# Side-chain changes in a minibinder against an ECF sigma factor

A binder to the RNA polymerase sigma-24 subunit (ECF subfamily) faces a largely helical surface on which leucines and tyrosines lie among arginines and acidic residues. It has to cover the nonpolar groups while leaving the charged ones with water or a suitable partner. The starting design is a helical minibinder of 64 residues.

Target sequence: MVYDSCVAQETSWDADEALTAVYTAHYTSLVRLGALLLRDTGAAEEIVQDAFVAMHARWHRLRDPHKALAYLRTAVVNRCRSRQRHLVVVDKHLPRSLPDEPSAEQAVLRTVETDRVIEAMRTLPERQRTVMVLRYYGDLSEAEIADTMGISRGSVKSHAARASKSLRQVLERNV

Starting binder sequence: MSEEEEDEFWDFILRYILNLGIEDPEEIFSPKEMERLREYAKKMGAKSIEELLERVRRKYLGIR

Predicted starting complex, target first:
């Protein structure tokens, strides 16, 4: 094995190496993505862990860390949205469960300043919050967001504009 | 600043504050974006990107 290439070839990444690289680079941002959608860091970590298991199982189809990240973002968003609908139904018919707590590692990664931003994002309507999370935290283009959410690019633009205005008003008011 | 510049600057602010826990803005912003931030720092009377970002943290992240 003498040939050395800096470009990811079909054989330069096995599934475990890909998992480690993507996990190291993106686990925290994916948990932040889920937490902004769910208001529950523990549930977000569970969803992200499940998404990584699914990505690993599909590595032979993906074979590209950028496709793996796109897969993970979609999986996290879809599972969070499904979890939100399920939680509403459960809360309506069952006794209130105890609030989830952040893990010790998650608590270390967050600060009091992060709580203000997260709470401001929670004031947004669901689609506006999702667009903003994907755009600013997920680093997705409008086209990628539209594809991920199954809505038009014009709708993405409209949601983003409204959300940005709302966030500015909320965050500036807390001076 | 123009309305377009205010929208762009607000976009940079959101990207910065959404990435709390990262000490180095160069991990958030490309070199071109860092140059844009330097231009905004000048327009806002800050002597550096670091001073600009300190003002952002103070204003939006609860230093009060």

All structures and outcomes described here are computed predictions of the interface, and none is measured. Each mutant is compared with the parent sequence, meaning the best design up to that point, and its mutations are carried forward only where stated.

## 1. Tyr60Phe

In the Tyr60Phe mutant, the binder's predicted hold on the target is about the same. Tyr60, in binder helix 3, rests against target Leu171 and Glu172, hydrogen bonds to Glu172 and makes a backbone hydrogen bond to target Arg116. Phenylalanine keeps the packing without the hydrogen bonds, which suggests that the ring matters more than its hydroxyl.

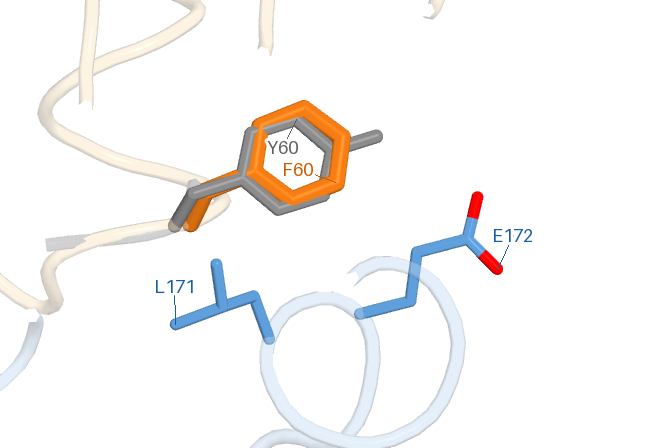
Tyr60Phe beside target Leu171 and Glu172, with the old binder overlaid on the new pose, the old side chain gray, the new one orange and target residues blue. Throughout, dashed lines are the polar contacts of just the one model drawn; the text counts only contacts that most of the models share.

## 2. Leu14Val

Bearing Leu14Val, the binder is predicted to bind less strongly. Leu14 in helix 1 lies against target Tyr136, whereas the mutant cannot be placed reliably. Valine may be too short to reach the ring, and it is also less favorable in a helix.

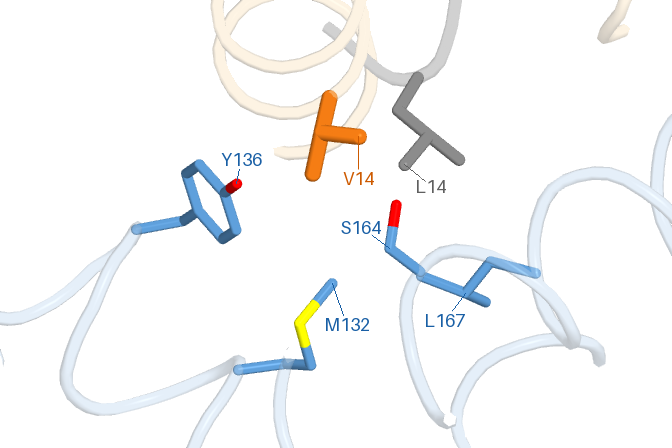
Leu14Val with target Met132, Tyr136, Ser164 and Leu167.

## 3. Arg15Trp and Leu20Ala

The computed change in binding for Arg15Trp with Leu20Ala is a large decrease. In the parent sequence, Arg15 of helix 1 contacts target Tyr136, and loop residue Leu20 meets target Glu113 and Thr114. The mutant has no dependable modelled arrangement, and either the bulky indole or the shortened loop side chain could be responsible.

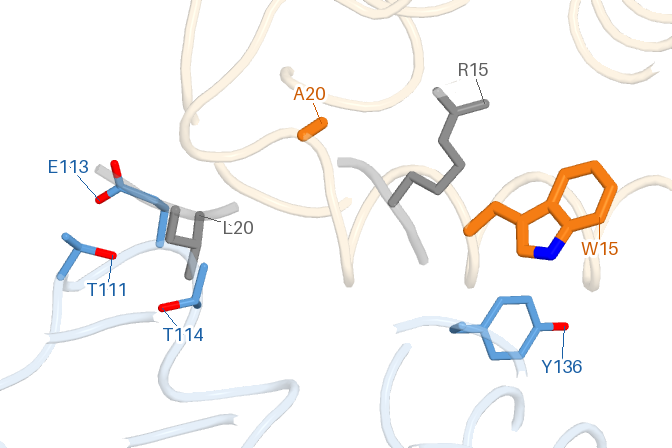
Arg15Trp and Leu20Ala with target Glu113, Thr114 and Tyr136.

## 4. Lys59Tyr

Modelling indicates that Lys59Tyr leaves the interface about as strong as before. Lys59 in helix 3 grazes target Leu171, Glu172 and Val175, and tyrosine remains similarly peripheral. Elsewhere, binder Leu18 and Leu20 gain packing while binder Asp11 loses its hydrogen bond to target Tyr136, changes that may offset each other.

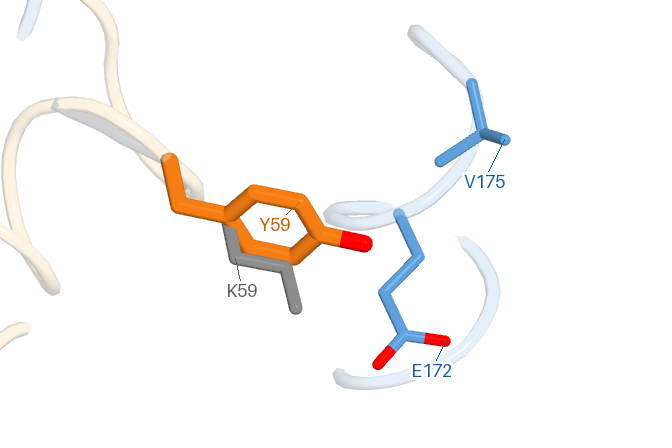
Lys59Tyr near target Glu172 and Val175, with the old binder overlaid on the new pose.

## 5. Ile17Lys

The predicted effect of Ile17Lys on binding is strongly detrimental. Ile17 in helix 1 only brushes target Val117 and Leu171, yet the lysine mutant finds no clear position on the target. Both neighbors are nonpolar, so the likely cost is drawing a charge out of water without offering it a partner.

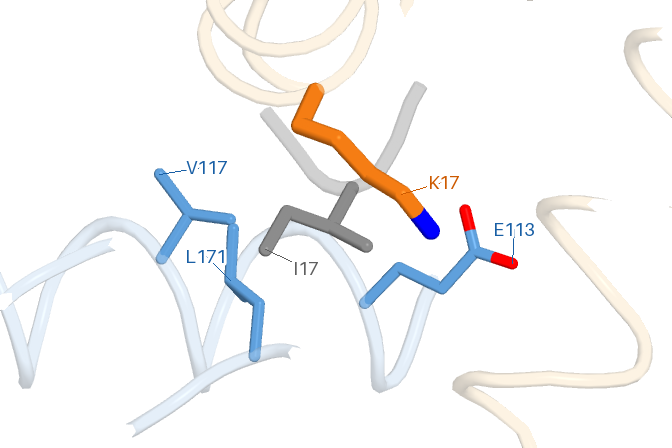
Ile17Lys with target Glu113, Val117 and Leu171.

## 6. Ile17Leu and Leu18Pro

Here Ile17Leu with Leu18Pro lowers predicted binding. Binder Leu17 settles against target Val117, but Pro18 retains only Tyr137 of the target Tyr136–Tyr137 pair that leucine contacts. The binder shifts, and its Trp10 loses a hydrogen bond to target Ser164. Proline lacks an amide hydrogen and plausibly distorts helix 1, although its effect is not isolated.

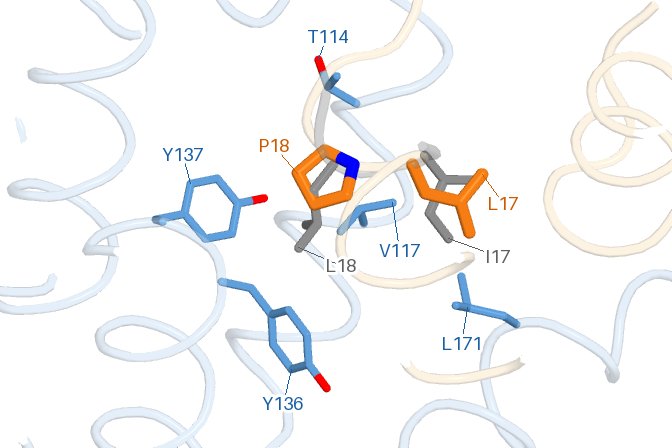
Ile17Leu and Leu18Pro with target Val117, Tyr136 and Tyr137.

## 7. Lys59Glu and Leu61Arg

In the mutant with Lys59Glu and Leu61Arg, the modelled hold on the target is weaker. In the parent's helix 3, Lys59 skims the target's C-terminal end and Leu61 lies against target Glu113. The mutant's placement is uncertain, so contacts cannot distinguish the cost of reversing a charge from that of replacing leucine.

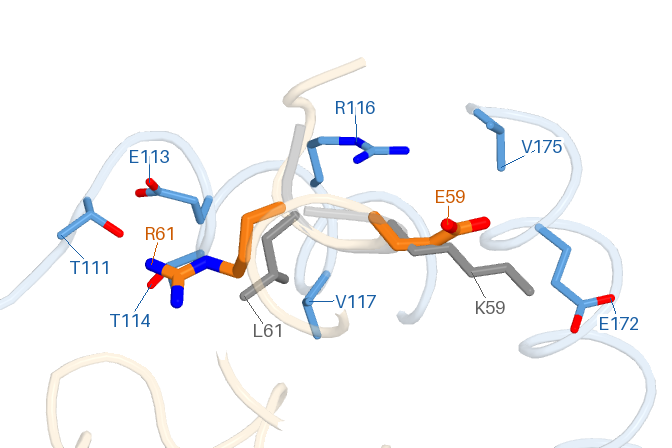
Lys59Glu and Leu61Arg, overlaid on the earlier pose, with target Glu113, Val117, Glu172 and Val175.

## 8. Leu18Val

Bearing Leu18Val, the binder is predicted to bind more strongly. This helix 1 position contacts target Tyr136 and Tyr137 both before and after, so the contacts alone do not explain the gain. A shorter nonpolar side chain may let the helix sit more comfortably against the rings. Val18 enters the parent sequence.

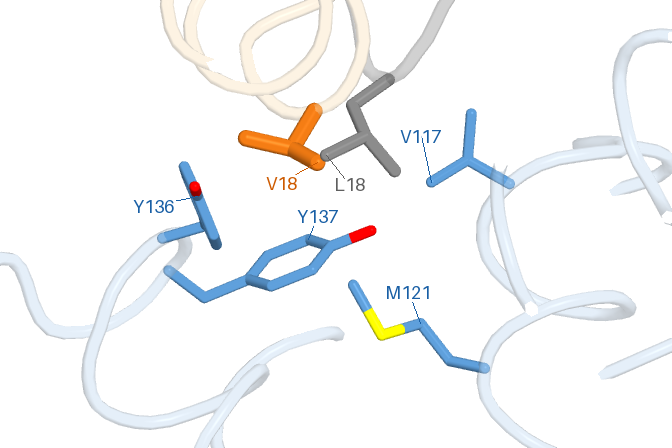
Leu18Val with target Val117, Met121, Tyr136 and Tyr137.

## 9. Asn19Phe and Ile22Asp

The computed change in binding for Asn19Phe with Ile22Asp is negligible. In helix 1, Asn19 hydrogen bonds to target Arg73, whereas Phe19 lies against target Ser29, Arg73 and Tyr137. Binder loop position 22 makes no consistent contact in either form. The new packing may compensate for the lost bond, or the mutations may cancel.

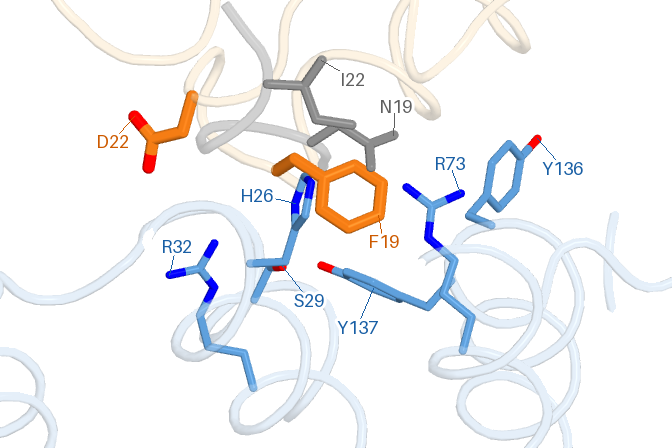
Asn19Phe and Ile22Asp with target Ser29, Arg32, Arg73 and Tyr137.

## 10. Asp11Tyr

Modelling indicates that Asp11Tyr greatly weakens the interface. Asp11 in helix 1 forms a salt bridge with target Arg135 and a hydrogen bond to target Tyr136, and the mutant yields no trustworthy complex. Tyrosine removes the negative charge and adds bulk, which suggests that a compact carboxylate suits this spot.

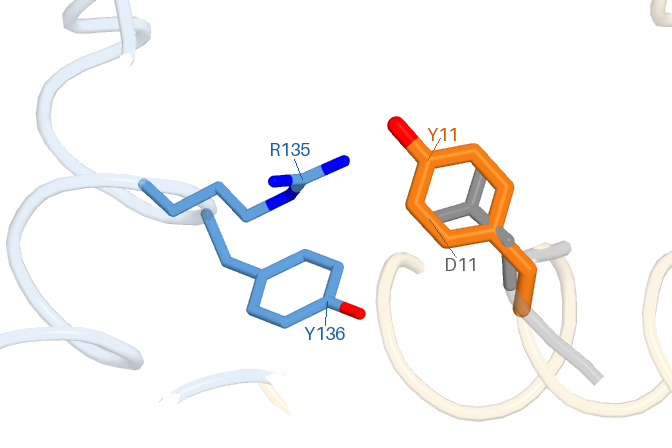
Asp11Tyr with target Arg135 and Tyr136.

## 11. Trp10Ser and Val18Phe

The predicted effect of Trp10Ser with Val18Phe is severely detrimental. Trp10 in helix 1 hydrogen bonds to target Ser164 and lies against target Arg168 and Leu171, while binder Val18 meets the target's tyrosine pair. The mutant has no well-defined position. Serine cannot replace the broad indole surface, but the larger residue at position 18 could also account for the loss.

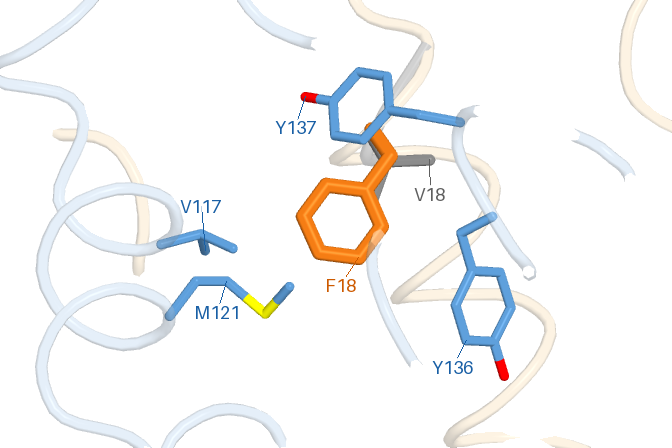
Val18Phe with target Val117, Met121, Tyr136 and Tyr137.

## 12. Val18Ile and Leu61Thr

Here Val18Ile with Leu61Thr reduces expected binding. Binder Ile18 keeps valine's contacts with target Tyr136 and Tyr137, and Thr61 in helix 3 rests on target Val117, which Leu61 only grazes in the current parent sequence. These contacts do not account for the decline, and neither mutation can be singled out.

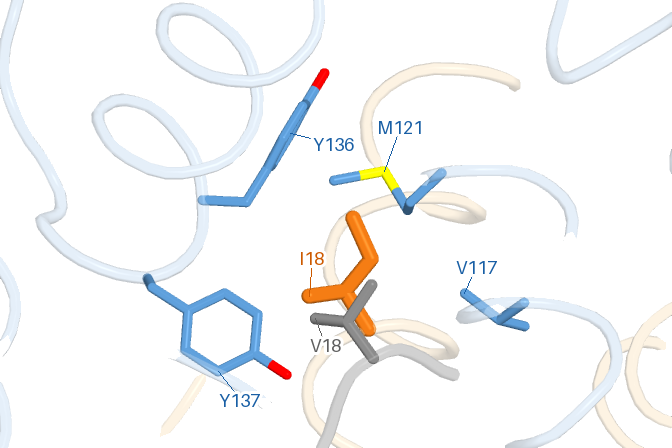
Val18Ile with target Val117, Met121, Tyr136 and Tyr137.

## 13. Leu20Glu and Glu23Lys

In the mutant with Leu20Glu and Glu23Lys, the predicted hold on the target is stronger. In the binder loop, Leu20 lightly touches target Arg32 and Asp115, whereas Glu20 has no persistent partner. Position 23, previously out of contact, now puts a positive charge near target Arg73, which would ordinarily be repulsive. The local contacts leave the gain unexplained, though an accompanying shift of the binder may contribute. Both mutations are carried forward.

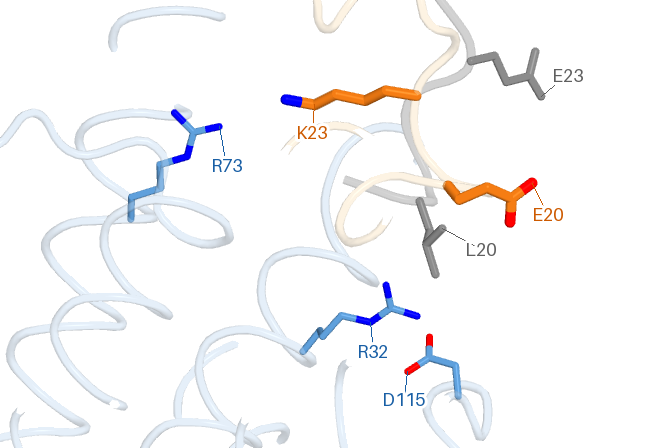
Leu20Glu and Glu23Lys with target Arg32, Arg73 and Asp115.

## 14. Val18Phe

Bearing Val18Phe alone, the binder is predicted to bind far less strongly. Phenylalanine retains contact with target Tyr136 and Tyr137 and also reaches target Val117 and Met121. Touching more residues need not mean fitting better, and the ring probably demands more room than this part of the interface readily provides.

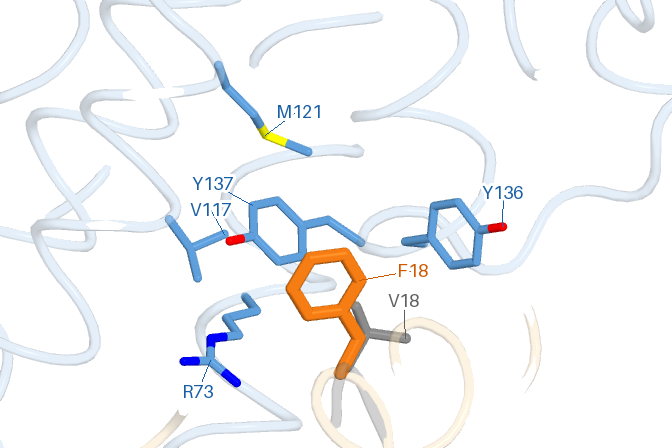
Val18Phe near target Val117, Met121, Tyr136 and Tyr137, with the old binder overlaid on the new pose.

## 15. Asp11Glu and Leu14His

The computed change in binding for Asp11Glu with Leu14His is a steep decrease. Binder Asp11 pairs with target Arg135 and Tyr136, and binder Leu14 sits against target Tyr136 and Leu167. The mutant cannot be positioned with confidence. Glutamate preserves the charge but extends its reach, while histidine brings polarity into a largely nonpolar contact, and either could unseat helix 1.

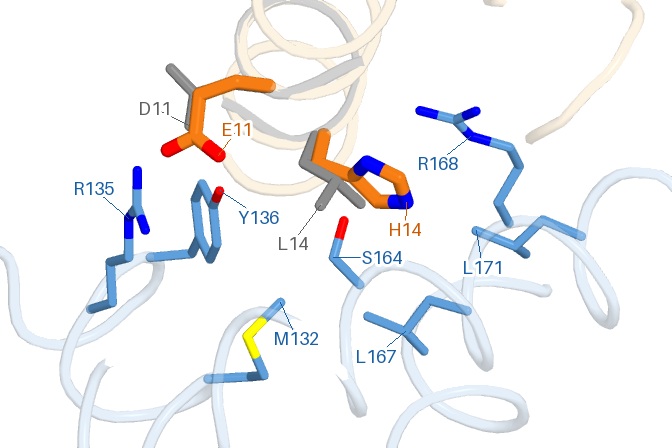
Asp11Glu and Leu14His, overlaid on the earlier pose, with target Arg135, Tyr136 and Leu167.

## 16. Arg15Lys and Ile22Leu

Modelling indicates that Arg15Lys with Ile22Leu strengthens the interface. Binder Lys15 keeps arginine's contact with target Tyr136 and adds a salt bridge to target Asp139. In the loop, Ile22 merely brushes target Arg32, whereas Leu22 nestles among target Arg32, Leu33, Leu36 and Tyr137 and makes a backbone hydrogen bond to target Arg73.

Binder Asn19 also gains a hydrogen bond to the backbone of target Tyr136 and contact with Tyr137, a ring that binder Val18 now leaves. Both the charge pair and the nonpolar burial are plausible contributors, and their shares cannot be separated. Both mutations join the parent sequence.

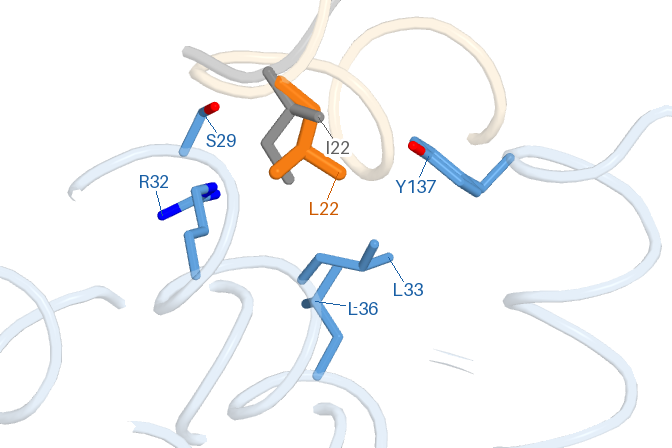
Ile22Leu near target Arg32, Leu33, Leu36 and Tyr137, with the old binder overlaid on the new pose.

## 17. Leu22Phe and Glu27Asp

The predicted effect of Leu22Phe with Glu27Asp is highly unfavorable. Binder Phe22 leaves target Leu33, Leu36 and Tyr137 to lie against Thr28, Ser29 and Arg32, and its backbone bond to target Arg73 disappears. Asp27 lacks the salt bridge that the longer Glu27 makes with that arginine. Binder Glu20 and Lys23 also lose hydrogen bonds, suggesting that one or both mutations dislodge the loop.

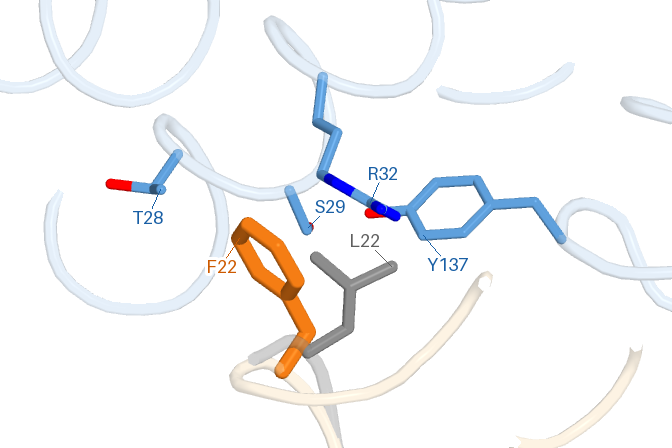
Leu22Phe near target Thr28, Ser29, Arg32 and Tyr137, with the old binder overlaid on the new pose.

## 18. Val18Met

Here Val18Met sharply lowers predicted binding. Methionine keeps contact with target Tyr136 and extends to target Met121. Although binder Trp10, Ile17 and Leu22 gain contacts, binder Leu14 parts from target Ser164 and Leu167, and binder Lys15 loses its salt bridge to target Asp139. The longer side chain appears to be accommodated at its neighbors' expense.

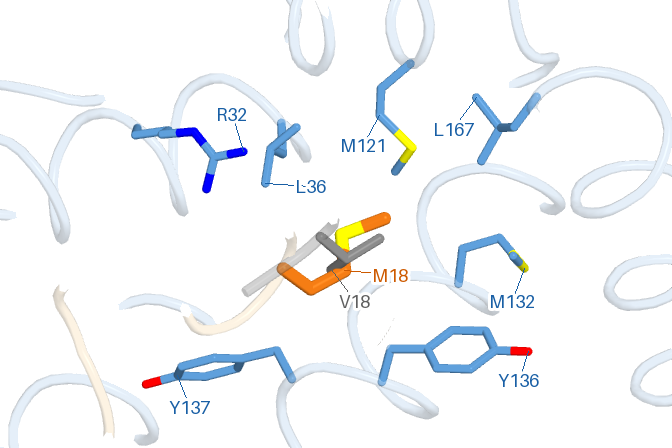
Val18Met with target Met121, Met132, Tyr136 and Tyr137.

## The resulting design

The best design overall is mutant 16, which carries Arg15Lys, Leu18Val, Leu20Glu, Ile22Leu and Glu23Lys. Its interface is confidently modelled, and it is predicted to bind far better than the starting design.

Final binder sequence: MSEEEEDEFWDFILKYIVNEGLKDPEEIFSPKEMERLREYAKKMGAKSIEELLERVRRKYLGIR

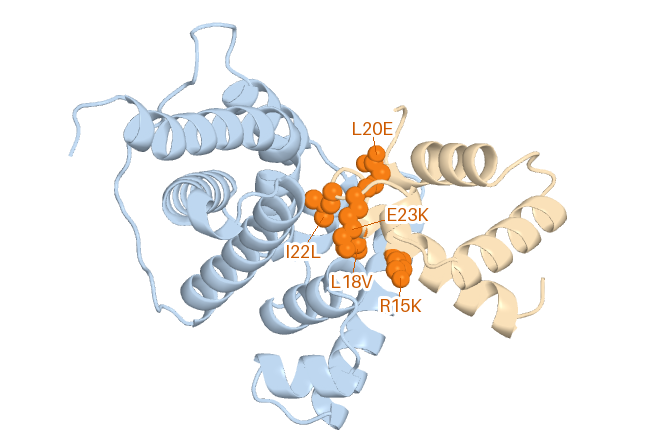
The final complex, with the target pale blue, the binder pale orange and the side chains that differ from the start as orange spheres.

## What the predictions favor

The predictions favor a binder whose first helix fits closely around target Tyr136. Binder Trp10 supplies a broad ring against target Leu167 and Arg168 and a hydrogen bond to Ser164, while binder Leu14 has the nonpolar reach to meet target Met132, Tyr136 and Leu167. Beside them, binder Asp11 and Lys15 complement target Arg135 and Asp139, respectively. Binder position 18 does best with compact valine, which outperforms leucine and, by a wide margin, methionine and phenylalanine.

In the favored loop, binder Leu22 covers target Leu33, Leu36 and Tyr137, and binder Glu27 reaches target Arg73. Binder Glu20 and Lys23 are supported only as a pair, as are Lys15 and Leu22. In helix 3, either tyrosine or phenylalanine at position 60 serves against target Leu171 and Glu172, and peripheral position 59 accepts lysine or tyrosine.

The clearest things to avoid in the binder are tyrosine in place of Asp11, valine at position 14, lysine at position 17 and long or bulky residues at position 18. Proline in helix 1, removal of the Trp10 ring and phenylalanine at position 22 also look unfavorable, although that evidence comes only from combined mutations.